# Nanobody swaps against a FabZ family dehydratase

The target is a 3-hydroxyacyl-ACP dehydratase FabZ family protein from Burkholderiales.

Target sequence: MNFDAAHILHVMPQRYPMLLIDRFEALPDPERGLAFKNITLNEPCYQHVQGTPVADEMLAYPLALLLESFGQGVGLLLSQQGFLAQTQEQWAVVFGEFIGVEVKGGAYPGDRLRHEIKLDLVSATMAVASGETRVGERSIVSYRSVKVFRVPHATLVRELSDA

Starting nanobody, numbered sequentially along the chain: QVQLQESGGGLVQPGGSLRLSCAASGSTLDINAAGWYRQPPGKQREWVATILADGSTSYADSVKGRFAISRDNAKNTVYLQMNDLKPEDTAVYYCNAVVGGVQSWGQGTQVTVSS

The predicted pose of the binder on its target:
């Protein structure tokens, strides 16, 4: 199932400036998915970039935001799997440590992040994902193991509401 | 504008420990995400560790098991606990943080591990 922007807003609790996925695409393999983030010069993280010429390192998309974006893609894939299926309680995801993160390159304004995500294990309370982030043909970050836990959404909202 | 100030660097013997601090000022917003980077002598800046908004962490292979990143939102401060330090950990350490979606960098703090 492909998620348009309205559906992403329905599913994801994050909002500006921390909603970091523009599109999600289902694959024939239901344990896999693609999530996308367009990087523009109009990103909040570039708000104070100045200089003539501007140093390339100032234009690199922050790794912390790139990892957050990948995690949001995992959340969307899990939502498609019914991992967040409602009973009497709304559920959200909380991530454990990202294990085996390998940084191979960066992304810049004009690039589109393509998060290629695979669910390696899904149980009642947790999931394990792996994947990589690409820009065009370049693999820029890979993720060996990302653990994800299901928690009540009300608990998550209280803990994150300052953002 | 958010300003980041690193502290806690210095000279240490191999096997020793240091704790780096990165204090954010100029905003009342919590740190959304943060990381530590380092630049060894004559080398490019490299990623060390990241902490995300929900508290999840990630580490470069070279420091996993020896370094721990943490955050105190009440103090708007990010920490890097560095244990079992090695000569190859010698570098200028930089903090990077995202506050209200806006990225900032610290000025760096020197860590020297003398064998």

All structures and binding changes here are computed, reflecting how a structure prediction model judges each mutant's interface, and none is measured.

## The CDR loops and the target's Pro44–His48 stretch

The first mutant combines Ile31→Met, Asp54→Met and Val102→Arg, and is predicted to boost binding. Binder Arg102 keeps valine's contact with target Gln47, adds a hydrogen bond to it and reaches Pro44. Binder Met54 gives up aspartate's hydrogen bond to the target's Phe95 backbone, but binder Ser56 now bonds to the backbone there and at Gly96. Binder position 31 makes no lasting contact either way. All three swaps enter the running best.

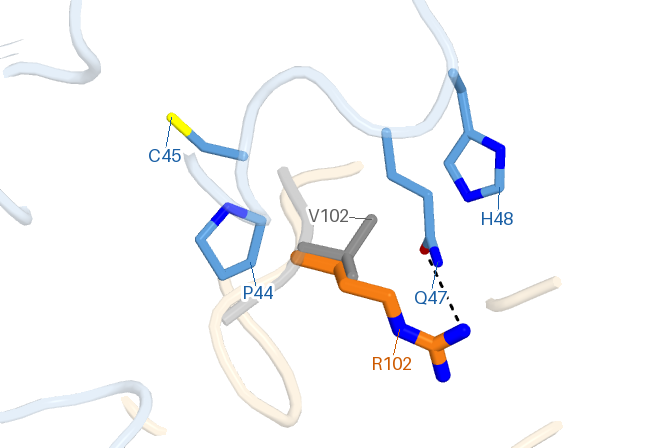
Val102→Arg beside target Pro44, Gln47 and His48, with the old side chain gray, the new one orange and the target blue. Each close-up shows one of several predicted models, with close polar atoms joined by dashes; some don't hold up in repeat predictions, and the text doesn't count them.

Leu52→His, Val98→Leu and Arg102→Gln together are expected to hurt badly. The swaps disturb the binder's hydrophobic contacts with target Ala64, Leu65, Leu67 and Phe98 and remove the new arginine. No reliable binding arrangement emerges, so the cause stays open.

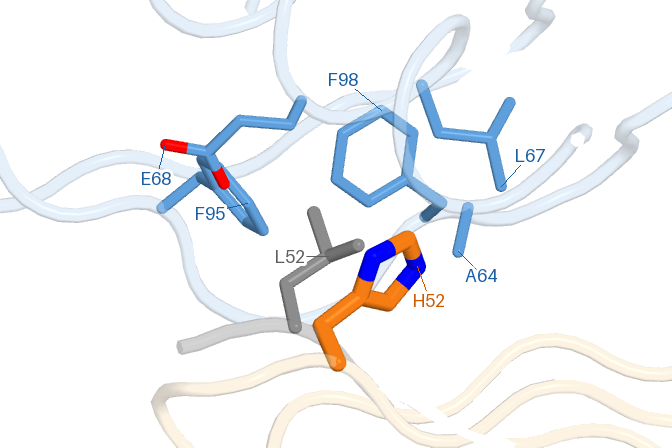
Leu52→His near target Ala64, Leu67 and Phe98.

With Leu52→Phe, Ser56→Tyr and Gly101→Ala, predicted binding falls sharply. Binder Tyr56 lies against target Val101 in place of serine's hydrogen bonds, and binder Phe52 loses target Phe98. Binder Ala101 gains target Pro17 and Pro44, but the nanobody shifts: its Thr50 leaves target Ala64 and Leu67, and its Thr57 no longer pairs with the target's Phe98 backbone. The aromatic rings may be too bulky for the original fit.

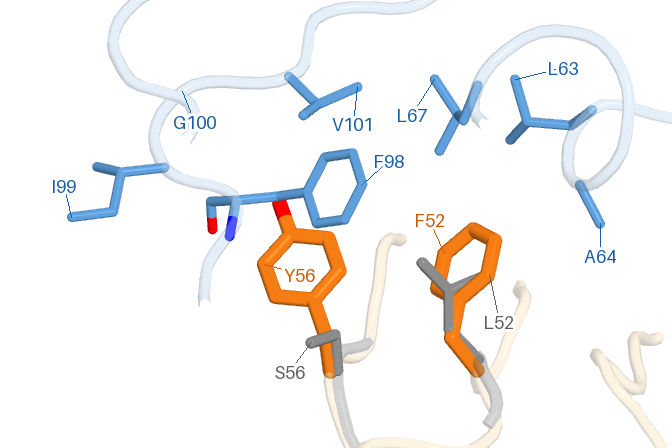
Ser56→Tyr and Leu52→Phe near target Leu67, Phe98 and Val101, with the old binder laid onto the new pose.

Pairing Ser58→Phe with Val98→Ile is predicted to diminish binding greatly. Binder Phe58 adds target Leu67 to serine's contacts with Phe98 and Val101, while binder Ile98 keeps target Leu65 and adds Pro62. These gains do not explain the decline.

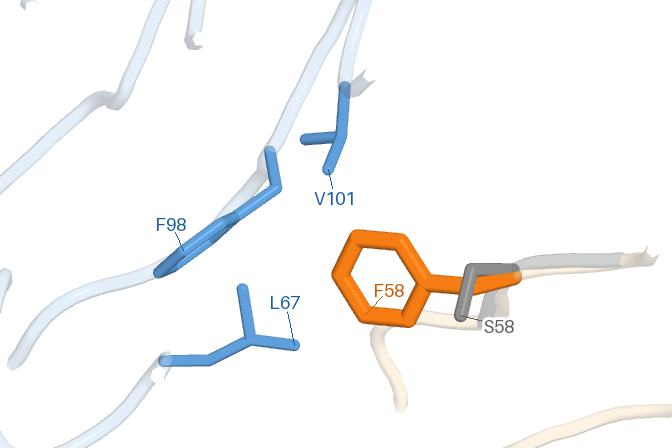
Ser58→Phe among target Leu67, Phe98 and Val101, with the old binder laid onto the new pose.

Gly101→Phe plus Gln103→Ser is expected to hurt considerably. Binder Phe101 reaches target Pro17 and Met18, while binder Asn32 loses Met18, perhaps displaced by the ring. The short binder Ser103 forms a backbone hydrogen bond with target Cys45 but gives up glutamine's contact with Pro62.

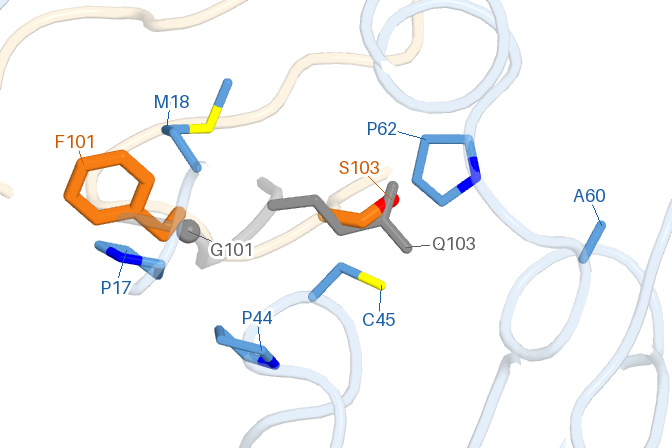
Gly101→Phe and Gln103→Ser near target Pro17, Met18, Cys45 and Pro62.

A steep drop in predicted binding follows Asn32→Trp, Met54→Asp and Gln103→Arg. The mutant has no dependable placement on the target. Tryptophan and arginine may be awkward replacements for the smaller, neutral side chains that met target Met18, Cys45 and Pro62.

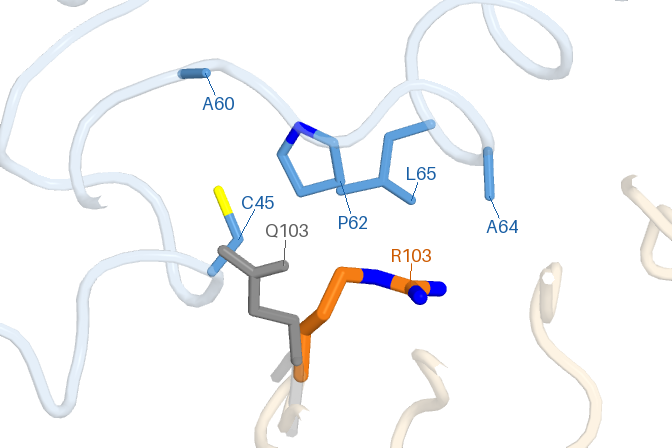
Gln103→Arg near target Cys45, Pro62 and Leu65, with the mutant laid onto the earlier design's pose.

## Around the target's Pro62–Glu68 segment

Thr50→Arg, Thr57→Phe and Asn96→Phe are predicted to diminish binding severely. Again the docking is uncertain. In the running best, binder Thr50 rests on target Ala64 and Leu67, a nonpolar patch that probably suits a long, charged arginine poorly, though either new ring could also be responsible.

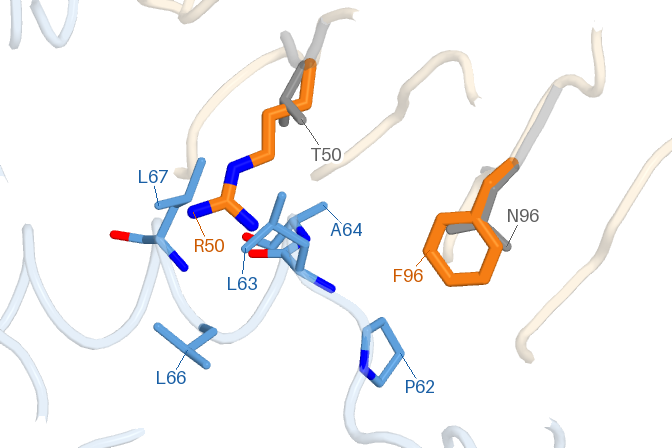
Thr50→Arg and Asn96→Phe near target Pro62, Ala64 and Leu67, with the mutant laid onto the earlier design's pose.

Leu52→Met with Gln103→Glu is expected to help. Flexible binder Met52 keeps target Leu67 and Phe98 but releases Ala64. Binder Glu103 retains target Cys45 and Pro62, touches His48, and adds hydrogen bonds through its backbone to Cys45 and His48, so the gain need not come from its charge. Binder Ser58 now bonds to the target's Phe98 backbone, while binder Arg102 loses target Pro44 and its hydrogen bond to Gln47. Both swaps join the running best.

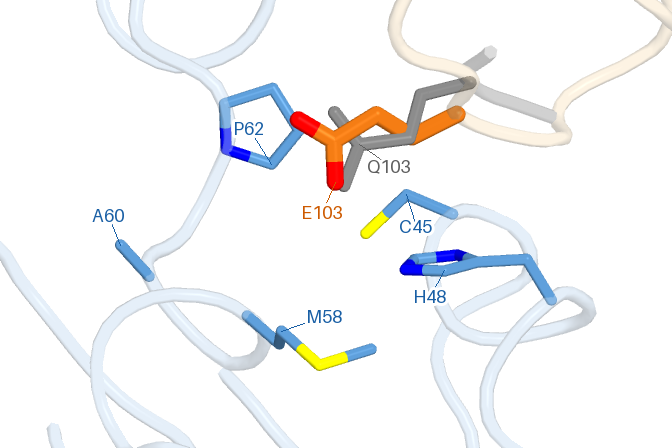
Gln103→Glu beside target Cys45, His48 and Pro62.

The mutant carrying Gly100→Ala, Gly101→Arg and Arg102→Lys is expected to hurt a great deal. Its position on the target cannot be trusted. Replacing adjacent glycines may deny CDR3 the shape that pairs binder Gly101 with the target's Cys45 backbone.

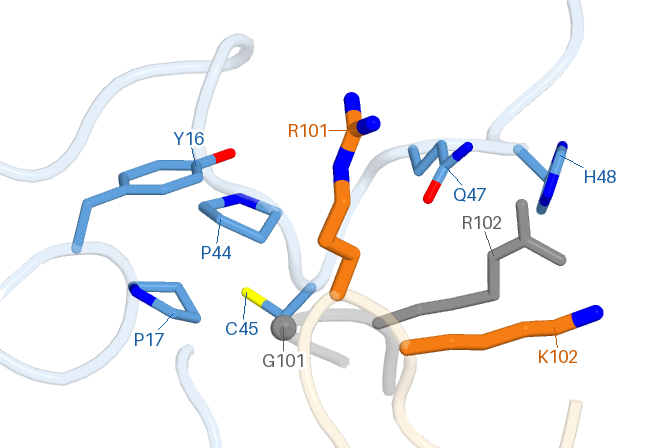
Gly101→Arg and Arg102→Lys near target Pro44, Cys45, Gln47 and His48.

Ala53→His, Ser58→Ala and Val98→Ile are predicted to boost binding. Binder His53 keeps its backbone hydrogen bond to target Glu68 and adds contact with Met18. Binder Ala58 trades target Phe98 for Val101, and binder Ile98 spans target Pro62 and Leu65. Ile98 made the same contacts alongside Phe58, which suggests that the large ring caused that earlier decline. This mutant becomes the running best.

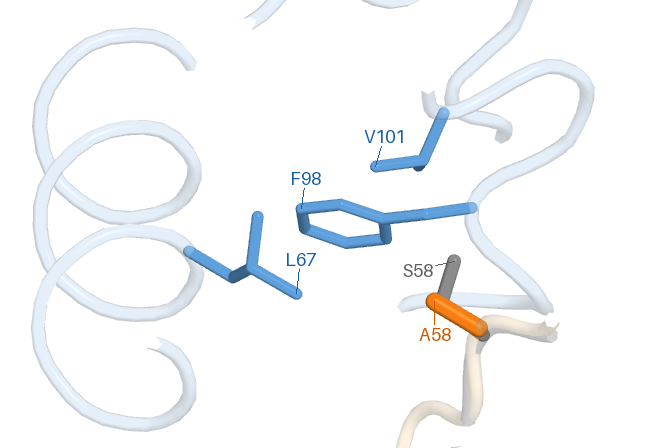
Ser58→Ala beside target Leu67, Phe98 and Val101.

## CDR2 between target Glu68 and the Phe95–Phe98 edge

Restoring the starting residues through Met52→Leu, His53→Ala and Met54→Asp is expected to hurt. In the running best, binder Met54 now lies against target Glu68, Gly71, Phe95 and Phe98, with its backbone bonded to Glu68. Aspartate keeps only Phe95, bonding to its backbone, and a negative charge may be unwelcome so near Glu68. Binder Leu52 holds only target Phe98, and binder Ala53 has no stable contact.

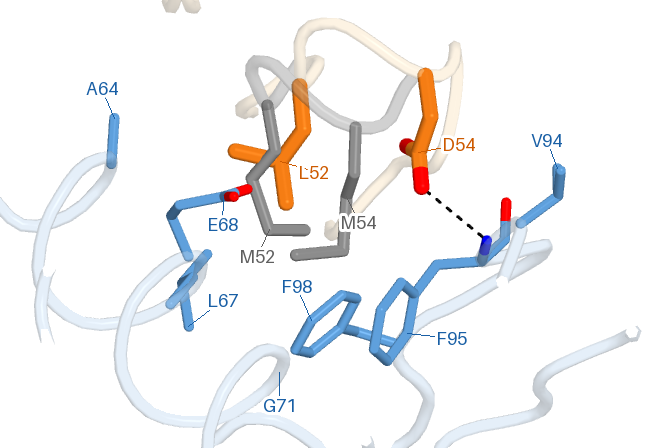
Met54→Asp and Met52→Leu among target Leu67, Glu68, Gly71, Phe95 and Phe98.

Predicted binding also diminishes with Met52→Asn and His53→Arg. Binder Asn52 hydrogen-bonds to target Glu68 but abandons Leu67 and Phe98. Binder Arg53 leaves target Met18 and Glu68 for Leu160 and Ala163 at the C-terminus, and binder Met54 loses target Glu68 and Gly71. The new contacts seem a poor exchange for the old packing.

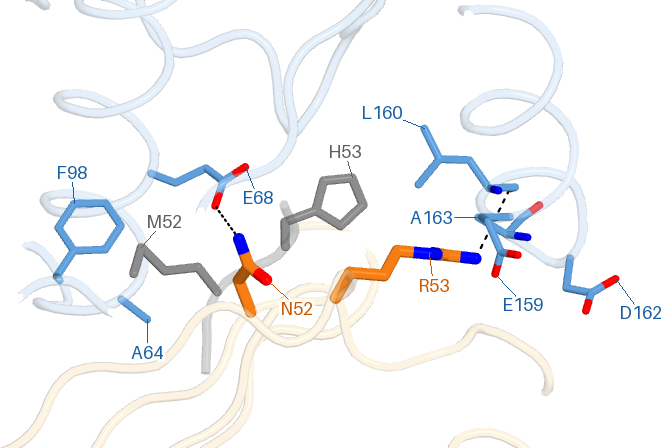
His53→Arg and Met52→Asn with target Glu68, Phe98, Leu160 and Ala163.

Ser56→Leu and Arg102→Lys together are predicted to diminish binding sharply. Binder Leu56 still touches target Phe95 and Phe98 but has no hydroxyl to bond with the Phe95 and Gly96 backbone. Nearby, binder His53 loses target Met18 and binder Met54 loses target Glu68. Binder Lys102 preserves arginine's contacts and adds a hydrogen bond to target His48, so the leucine is the likelier cause.

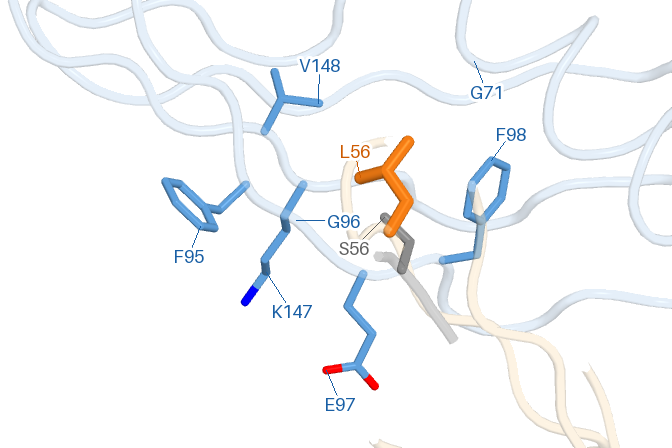
Ser56→Leu beside target Phe95, Gly96 and Phe98.

Combining Ser56→Phe, Thr57→His and Tyr59→His is expected to hurt. Binder Phe56 spreads over target Val94, Gly96, Phe98 and Val148, again without serine's hydrogen bonds. Binder His57 adds bonds to the target's Gly96 backbone and takes over the Glu97 contact from binder position 59. However, binder His53 and Met54 lose their backbone bonds to target Glu68, so this edge may be gripped at the expense of the rest of the loop.

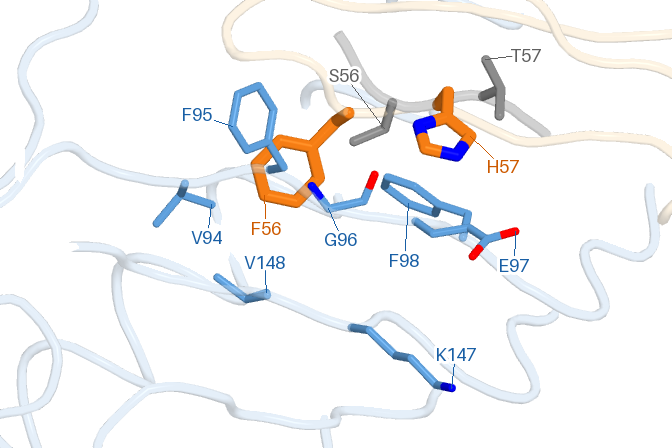
Ser56→Phe and Thr57→His along target Val94, Gly96, Glu97, Phe98 and Val148.

Thr50→Ala, Met52→Tyr and Thr57→Tyr bring a large predicted loss of binding. Binder Ala50 no longer reaches target Ala64 or Leu67. Binder Tyr52 exchanges methionine's contacts for target Ala64 and Phe95, hydrogen-bonding to the Ala64 backbone, and binder Tyr57 adds target Gly96 and Glu97. The nanobody moves, as it did in the Phe52 mutant, and binder His53 and Met54 lose their bonds to target Glu68.

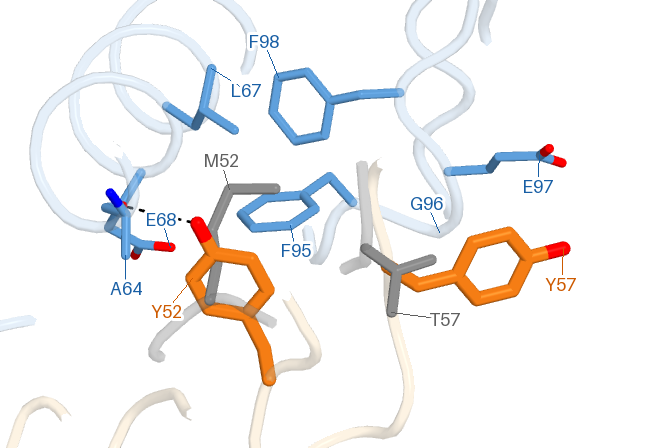
Met52→Tyr and Thr57→Tyr near target Ala64, Phe95, Gly96 and Glu97.

## CDR3 and CDR2 on either side of the site

Met52→His with Glu103→Asn is expected to leave binding about the same, and the running best stands. Binder His52 keeps target Leu67 and bonds to the Ala64 backbone, so histidine can be accommodated here, despite the earlier mutant containing it. Binder Asn103 touches target Cys45 and Pro62 without glutamate's backbone bonds, and binder His53 and Met54 lose theirs to target Glu68. New contacts of binder Gln1 with target His48 and binder Met54 with target Leu156 may compensate.

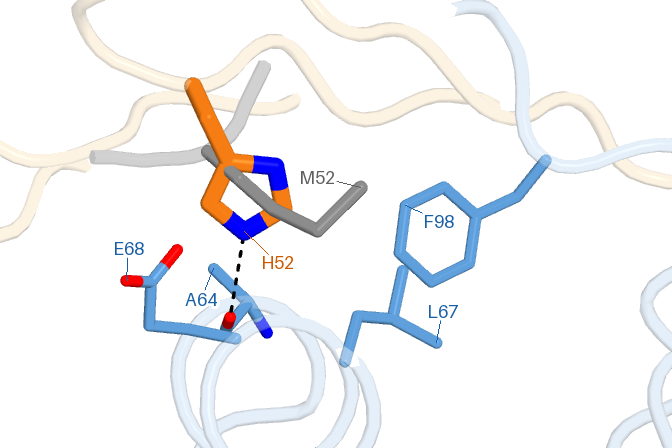
Met52→His among target Ala64, Leu67, Glu68 and Phe98.

Gly100→Pro and Glu103→Gln are predicted to diminish binding. Binder Pro100 only grazes target Pro17, while binder Gln103 keeps target Pro62 but loses the backbone bonds to Cys45 and His48. Proline may constrain the loop unfavorably. In CDR2, binder Met54 also slips off target Gly71 and Phe98.

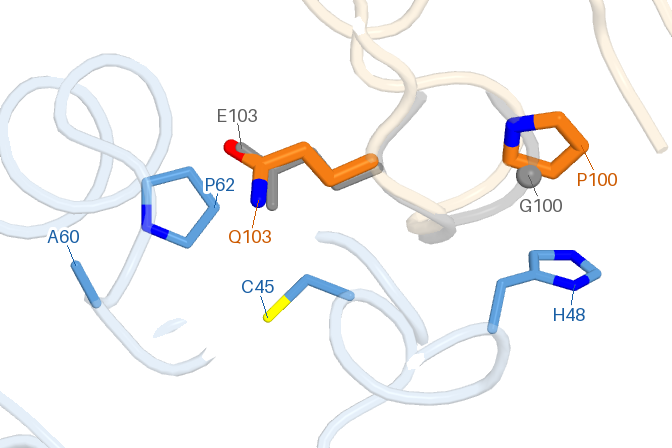
Glu103→Gln and Gly100→Pro, shown with target Cys45, His48 and Pro62.

Asn32→Val, Thr57→His and Gly100→Asn are expected to hurt. Locally little is lost: binder Val32 still meets target Met18, binder His57 keeps the backbone pairing with target Phe98 and adds Glu97, and binder Asn100 gains a backbone bond to target Gln47. Yet binder His53 and Met54 again lose their bonds to target Glu68, which may contribute to the decline.

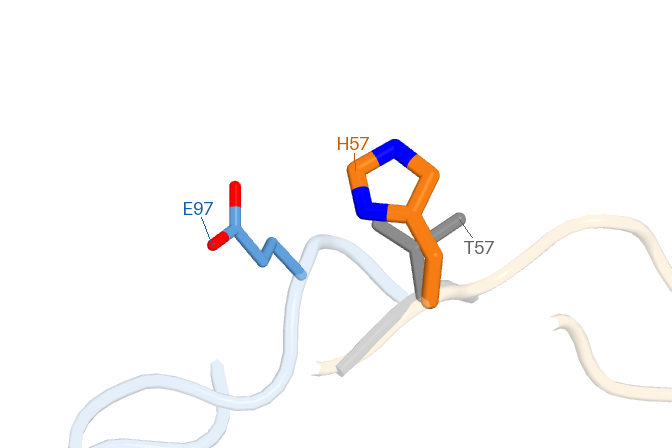
Thr57→His beside target Glu97.

## What the predictions favor at this interface

The overall best design carries Ile31→Met, Leu52→Met, Ala53→His, Asp54→Met, Ser58→Ala, Val98→Ile, Val102→Arg and Gln103→Glu. It is predicted to bind far better than the starting nanobody, with a confidently modelled interface.

Final sequence: QVQLQESGGGLVQPGGSLRLSCAASGSTLDMNAAGWYRQPPGKQREWVATIMHMGSTAYADSVKGRFAISRDNAKNTVYLQMNDLKPEDTAVYYCNAIVGGRESWGQGTQVTVSS

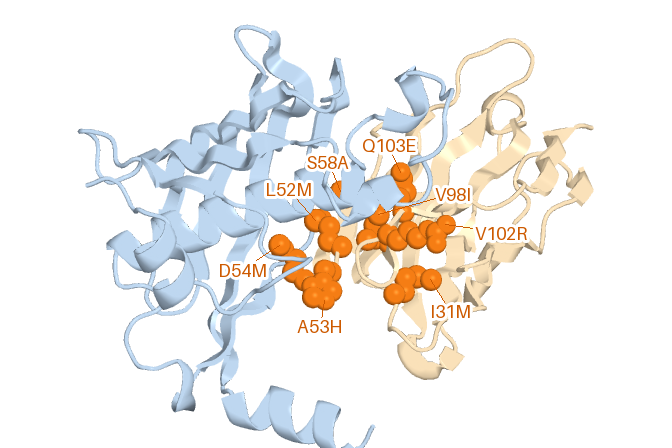
The final complex, with the target pale blue, the binder pale orange and the side chains that differ from the start as orange spheres.

Because the swaps came in groups, the preferences at single positions are inferences. In CDR2, the predictions favor flexible methionines at binder positions 52 and 54, covering target Leu67, Glu68, Gly71, Phe95 and Phe98, with His53 against target Met18. His52 is tolerated in one combination. Small residues suit the flanks: binder Thr50 on target Ala64 and Leu67, Ser56 bonding to the target's Phe95 and Gly96 backbone, Thr57 pairing with target Phe98, and Ala58 on target Val101.

In CDR3, they favor Ile98 on target Pro62 and Leu65, glycines at binder positions 100 and 101, Arg102 against target Gln47 and His48, and Glu103, whose backbone bonds to target Cys45 and His48. Two framework residues, never varied, complete the interface: binder Trp47 rests on target Leu63, Val101 and Val103, and binder Lys64 forms a salt bridge with target Glu97.

The predictions disfavor combinations that put phenylalanine or tyrosine at binder positions 52, 56, 57 or 58, or that replace Thr50, Ser56 or either of those glycines. Extra contacts from a larger side chain often fail to pay off, especially when the nanobody shifts or CDR2 loses its hold on target Glu68.